# A nanobody against the IFT140 propeller

A tyrosine stands out on one strand of this site, with nanobody side chains gathered around it and hydrophobic target residues to either side. The target is an IFT140 first beta-propeller domain-containing protein from Percomorphaceae, possibly just one domain of it. All structures and outcomes here are model predictions, untested by experiment.

Target sequence: MAVYFDHPIDAPESSGAPIQLTWHPVSPVLAVASSSPSSGGTVDVYMQQGDFVEKCHLERSYQPTVVHWHPTKPVLAVGWGNGEVILLTYPSGDHTALPNTHSVSCTLLKWSGLGSRLVTGDQVKTRFESHRSRL

Starting nanobody: QVQLQESGGGLVQAGGSLRLSCVASGRIFSNYLMVWFRQAPGKERKFVAAILRGATAEAESVKGRFTISRDNAKNTVHLQMNSLKPEDTAVYYCHSVDLDTRKQYWGKGTQVTVSS

Predicted starting complex, target first:
């Protein structure tokens, strides 16, 4: 069964796990976050020429729920259905899980306008995460 | 196995509209990313728009003018192209990616020509 949205949406703050396609604001790369029948969930980075960045493939047993690009740097924040938040750097594929973020699905994930801070949240509470690990 | 066939291209005057269609033979699953690309003569192929389960993204150069949509019942993806400009002239390709297996499929393309 296919799940469609008739109207394009941004990453929602509400519960649920919409699949997301989002361009980096200044770089010609697209983040693709989706569920996967074989693994639960994937995130990929897709170049404007049509090729995946192979090193940037993330695969987890839970679904990605929200993604947000850093406004200027090549860093994607990924929120997951188990509450984990991962920072993924393109094109290297380096990634780091933020400690102690959430225990339920992450539904809010936003970089500040200058990219010095990251706000994360779930349906129960919103957290303000450290900016020092990204400056 | 998926085979893709584009249609709806042609010659149109600047400011006009076209609607491209991509019909897939075989099953399109909900985890398939469907994409339109375009390639002008002598240039690299460039992303135009993508759709996955109703979520969409458009290239900045076409945002507000082009709309991608999907009809699962007809196994078809559309690109509505409004306010066309001469720089939109290109061969437009339908592209499909099974995100689980990473298998990719390309159509043969359809020519769009926008005259001034």
């Amino acid at each position: 069964m296919a799940v469609y949205f008739d109207h394009p949406i941004d990453a929602p703050e509400s519960s649920g796990a919409p699949i997301q396609l989002t361009w980096h604001p200044v770089s010609p790369v697209l983040a693709v976050a989706s569920s996967s029948p074989s693994s639960g969930g994937t995130v990929d980075v897709y170049m404007q020429q049509g090729d995946f960045v192979e090193k940037c493939h993330l695969e987890r047993s839970y679904q990605p729920t929200v993604v947000h690009w850093h406004p200027t740097k090549p860093v994607l924040a990924v929120g997951w259905g188990n509450g984990e938040v991962i920072l993924l750097t393109y094109p290297s594929g380096d990634h780091t899980a933020l400690p102690n973020t959430h225990s339920v699905s992450c539904t809010l994930l936003k970089w500040s306008g200058l990219g010095s801070r990251l706000v994360t949240g779930d349906q129960v509470k919103t957290r303000f995460e450290s900016h020092r690990s990204r400056l | 196995q998926v085979q893709l066939q584009e249609s709806g291209g042609g010659l149109v005057q600047a400011g006009g509209s076209l609607r491209l269609s991509c019909v897939a033979s075989g099953r399109i699953f909900s985890n398939y990313l469907m994409v339109w690309f375009r390639q002008a003569p002598g240039k690299e192929r460039k992303f135009v728009a993508a759709i996955l389960r109703g979520a969409t993204a458009e290239a900045e150069s076409v945002k507000g003018r082009f709309t991608i949509s999907r009809d699962n019942a007809k196994n078809t993806v559309h690109l509505q192209m409004n306010s066309l400009k001469p720089e939109d002239t290109a061969v437009y390709y339908c592209h499909s990616v099974d995100l689980d297996t990473r298998k990719q499929y390309w159509g043969k393309g359809t020519q769009v020509t926008v005259s001034s």

Numbering runs sequentially along each chain, without an antibody scheme. Every change is in the binder, and each variant is built from and compared with the running best.

## Around target Asp44 and Phe52

Problem: Would you keep the variant with R53Q and R102K, or drop it?

Solution: Either way; predicted binding hardly shifts, so the starting design stays. In CDR2, Gln53 rests against target Ile19 as arginine did. In CDR3, Lys102 retains the salt bridge to target Asp44 and the contact with Phe52, as suits another long, positive side chain.

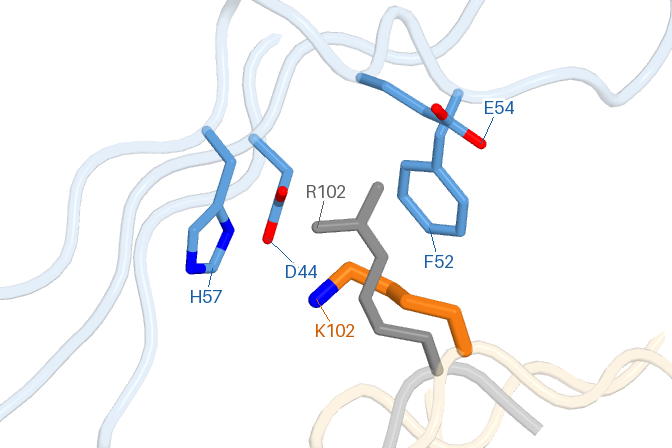
R102K near target Asp44 and Phe52, with the old side chain gray, the new one orange and target residues blue. Dashes in these pictures mark polar contacts in a single prediction; a bond that most other predictions lack is treated as absent in the text.

Problem: Is this binder improved by L99M in CDR3?

Solution: It appears so in the model, and this becomes the running best. Leucine and methionine both touch target Val32 and Phe52, so the contacts alone do not explain the gain. The unbranched, flexible methionine may fit that hydrophobic surface more comfortably.

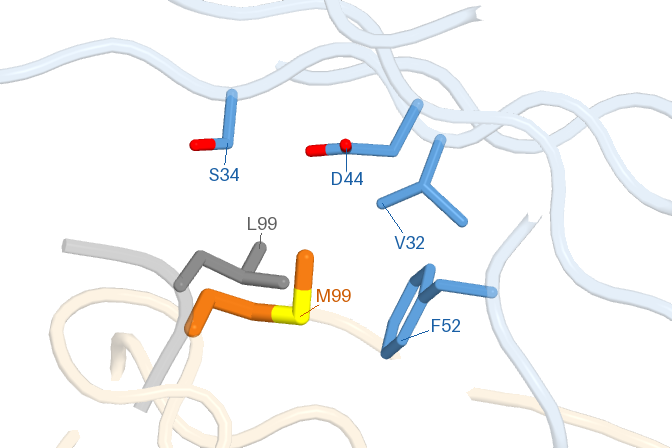
L99M beside target Val32 and Phe52.

Problem: What is the binding outcome of K103E in CDR3?

Solution: No meaningful shift is predicted, and Lys103 stays. Neither side chain makes lasting contact with the target, which probably explains why reversing the charge matters so little.

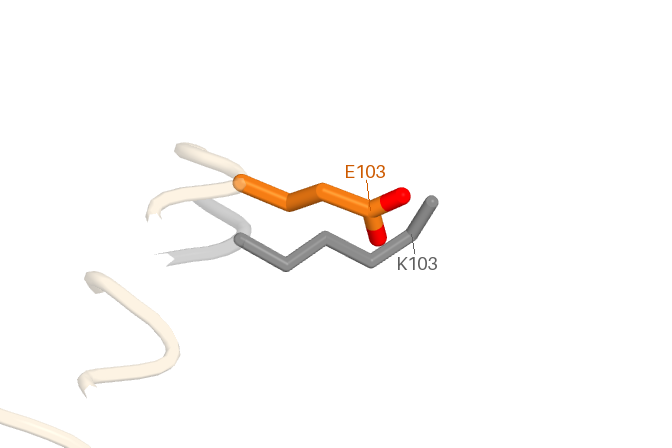
K103E, with no target residue near enough to draw.

## CDR2 and CDR3 along the target's strands

Problem: Does the A50R variant bind the target less well than the running best?

Solution: Yes, far less well by prediction, and it is dropped. Ala50 in CDR2 only grazes target Leu21 and Leu30. With arginine, the model finds no reliable binding arrangement, so its contacts are unknown. A long, charged side chain plausibly cannot fit this hydrophobic spot.

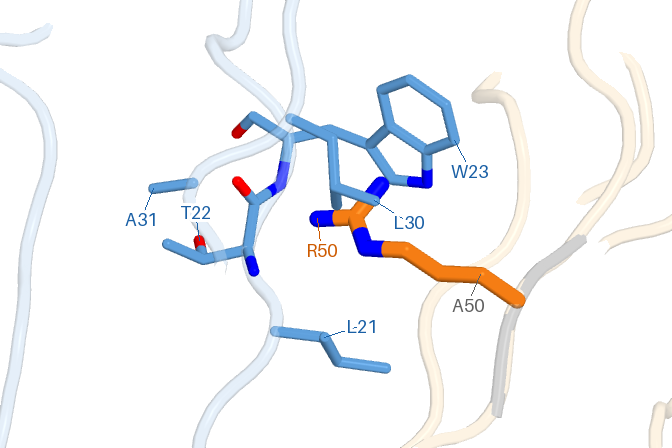
A50R laid onto the earlier design's pose, near target Leu21, Trp23 and Leu30.

Problem: How do K103E and Q104K together change affinity for the target?

Solution: They probably leave predicted affinity unchanged, and neither is kept. Glu103 again has no stable partner. Its CDR3 neighbour at 104 trades a hydrogen bond to the backbone of target Gly50 for a salt bridge with Asp51, apparently an even exchange.

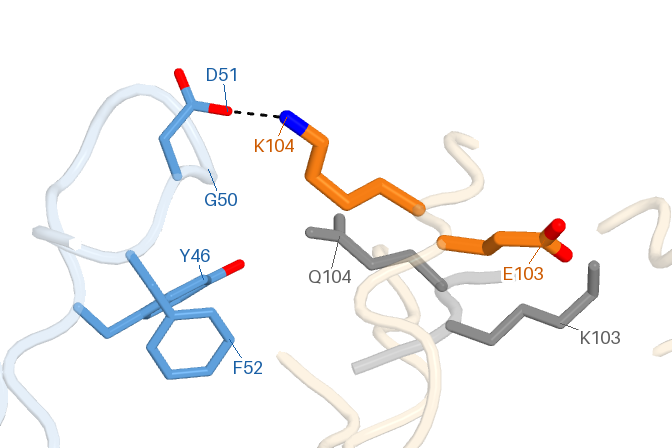
Q104K and K103E, with target Gly50 and Asp51 nearby.

Problem: Would you keep the A50L variant or drop it?

Solution: Drop it; modelled binding suffers. Leu50 presses against target Leu21 and Leu30, which alanine only skimmed. However, the binder shifts, and its Leu33 and Leu52 both lose contact with Leu21. Together with the arginine result, this suggests that even hydrophobic bulk lacks room here.

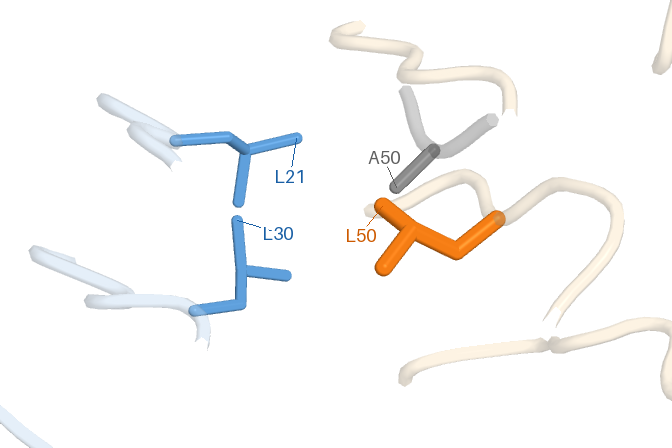
A50L beside target Leu21 and Leu30.

Problem: Is this binder improved by A59W in CDR2?

Solution: The prediction says so, making this the running best. Alanine scarcely reaches target Trp23, whereas tryptophan lies against it, probably burying more surface with its broad ring. Binder Phe47 also gains contact with target Pro28, although binder Arg102 loses a hydrogen bond to target His57.

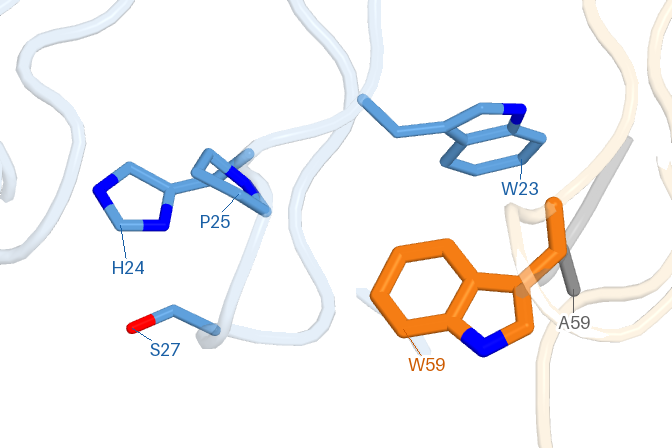
A59W beside target Trp23, His24 and Pro25.

Problem: What is the binding outcome of I51L with V97T?

Solution: A predicted improvement, and both are carried forward. Position 51 in CDR2 only brushes target Leu21, before and after. In CDR3, Thr97, valine-sized but more polar, keeps target Phe52 and gives up Tyr46. Binder His95 gains contacts with target Tyr46 and Gly50, and binder Lys46 with Gln48. The interface may have settled more snugly, but neither change can be credited alone.

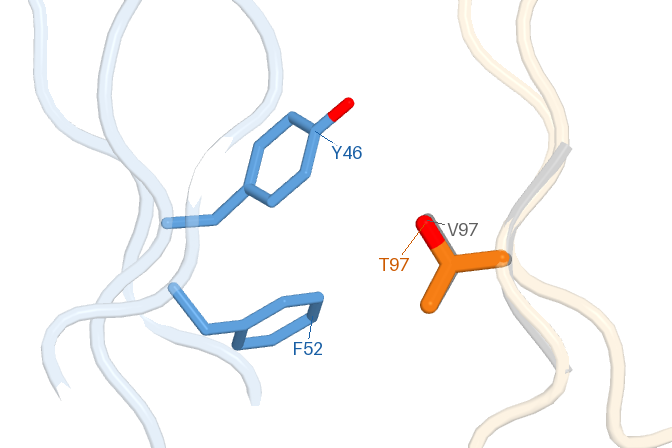
V97T near target Tyr46 and Phe52, with the old binder laid onto the new pose.

## CDR1 and the neighbouring loops

Problem: Does the F29Q variant bind the target less well than the running best?

Solution: No, about as well in the model, and Phe29 stays. This CDR1 position has no consistent target contact as either an aromatic or a polar residue, so the interface seems indifferent to the swap.

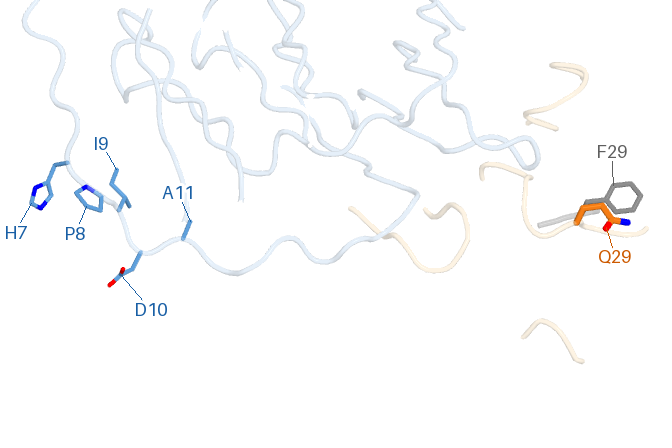
F29Q with the target stretch from His7 to Ala11.

Problem: How do V35I and R53Y together change affinity for the target?

Solution: They probably lower it, according to the model, and both are discarded. Ile35 in CDR1 touches target Tyr46 as valine did. Tyr53 stays against target Ile19 but lacks arginine's hydrogen bond to the Ser35 backbone, and binder His95 loses target Gly50. The missing bond or crowding near Tyr46 could be responsible; this variant cannot separate them.

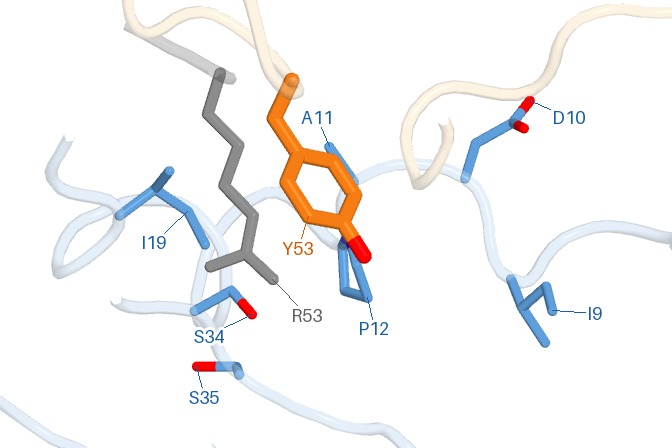
R53Y near target Ile19, Ser34 and Ser35.

Problem: Would you keep the R102H variant or drop it?

Solution: Drop it; predicted binding weakens. Histidine still touches target Phe52, but loses the salt bridge to Asp44 and the hydrogen bond to His57 that arginine makes in the running best. Binder Thr97 and Met99 gain contacts, while framework contacts with target Gln48 and Val29 are lost. Shorter and mostly uncharged, histidine presumably cannot serve Asp44 as arginine and lysine do.

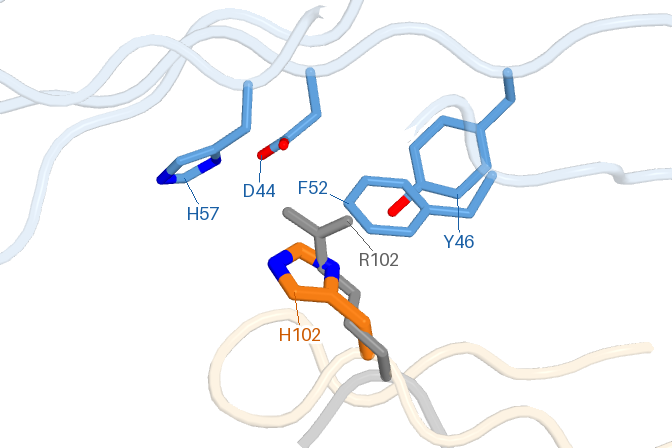
R102H with target Asp44, Phe52 and His57.

Problem: Is this binder improved by Y32R in CDR1?

Solution: It appears not; computed binding is about the same, and Tyr32 stays. Neither residue holds on to the target, so the new charge has no evident partner. Binder Lys46 loses contact with target Gln48 at no apparent cost.

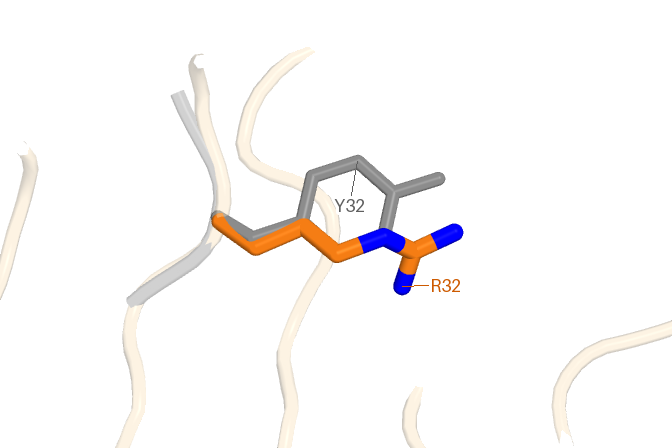
Y32R, with the old binder laid onto the new pose and no target residue near enough to draw.

Problem: What is the binding outcome of Q104S in CDR3?

Solution: An improvement is predicted, giving a new running best. Glutamine's hydrogen bond to the backbone of target Gly50 gives way to a glancing contact from serine, and binder Lys46 loses target Gln48. These losses do not explain the gain. Perhaps a short side chain sits more easily beside this loop than glutamine or lysine.

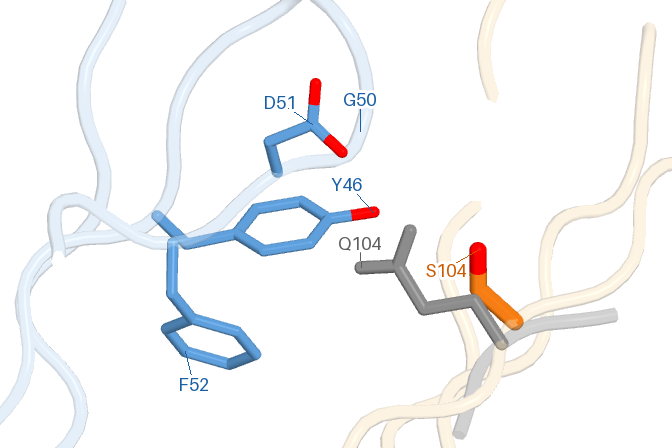
Q104S near target Gly50 and Asp51.

Problem: Does the L33M variant bind the target less well than the running best?

Solution: Yes, much less well in the model, so Leu33 stays. This CDR1 leucine touches target Tyr46 and Phe52; methionine keeps Tyr46 but exchanges Phe52 for Leu30. Binder Val35 and Phe37 both lose Tyr46, and Phe37 moves from target Gln48 to Gln49 as new framework hydrogen bonds form with that loop. Leucine's branched shape may be what keeps this central cluster seated.

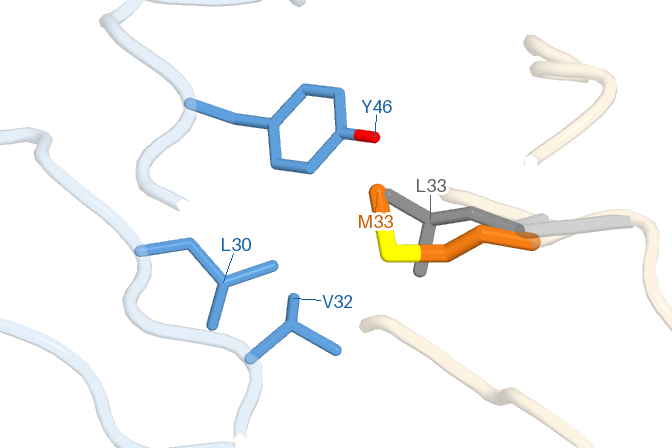
L33M near target Leu30, Val32 and Tyr46, with the old binder laid onto the new pose.

## CDR2 beside target Trp23 and Leu21

Problem: How does W59A change affinity for the target?

Solution: It probably lowers affinity, the model indicates, and Trp59 stays. Alanine again hardly reaches target Trp23, and binder Phe47 loses its backbone hydrogen bond to target Gln48. This reversal supports the inference that the large ring matters.

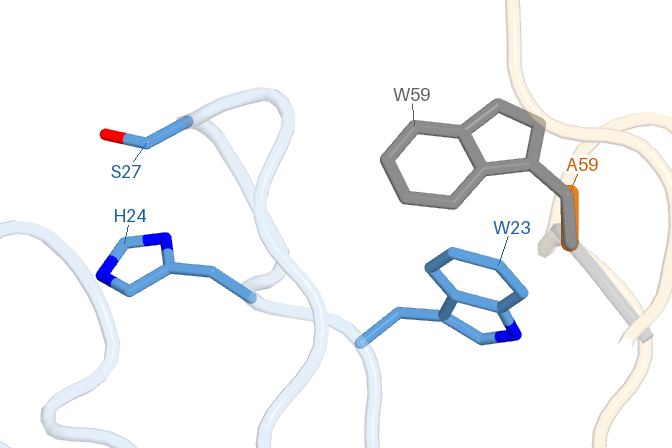
W59A beside target Trp23, His24 and Ser27.

Problem: Would you keep the L51E variant or drop it?

Solution: Either way; predicted binding holds steady, and Leu51 remains. Both residues make only faint contact with target Leu21. Tolerance of a charge suggests that this side chain contributes little to the interface.

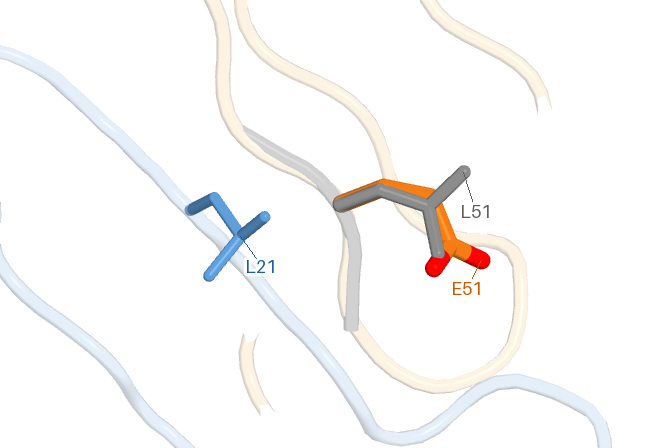
L51E near target Leu21, with the old binder laid onto the new pose.

## The whole interface

The best design overall carries I51L, A59W, V97T, L99M and Q104S. It is predicted to bind far better than the starting nanobody, with a confidently modelled interface.

Final nanobody: QVQLQESGGGLVQAGGSLRLSCVASGRIFSNYLMVWFRQAPGKERKFVAALLRGATAEWESVKGRFTISRDNAKNTVHLQMNSLKPEDTAVYYCHSTDMDTRKSYWGKGTQVTVSS

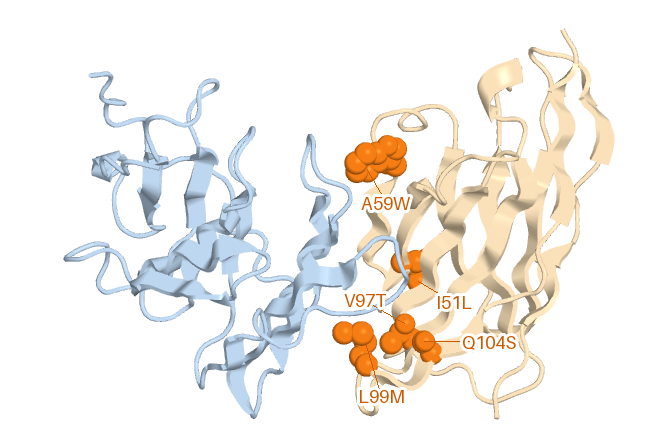
The final complex, with the target pale blue, the binder pale orange and side chains that differ from the start as orange spheres.

The predictions favor a close-fitting, largely hydrophobic surface. Target Tyr46 is surrounded by binder Leu33, Val35, Phe37, Phe47 and the hydrogen-bonding His95, with leucine strongly preferred over methionine at 33. Target Trp23 favors a large aromatic partner at 59, alongside Phe47 and a small Ala50. Binder Leu52 covers target Ile19 and Leu21, while the framework backbone bonds to target Gln48.

In CDR3, the predictions favor methionine at 99 against target Phe52, a long positive side chain at 102 for target Asp44, and a short serine at 104. Leu51 and Thr97 are supported only as a pair. Binder positions 29, 32, 51 and 103 tolerate the substitutions tried. The models argue against bulk at 50, methionine at 33, alanine at 59, histidine at 102, and the combination of Ile35 with Tyr53.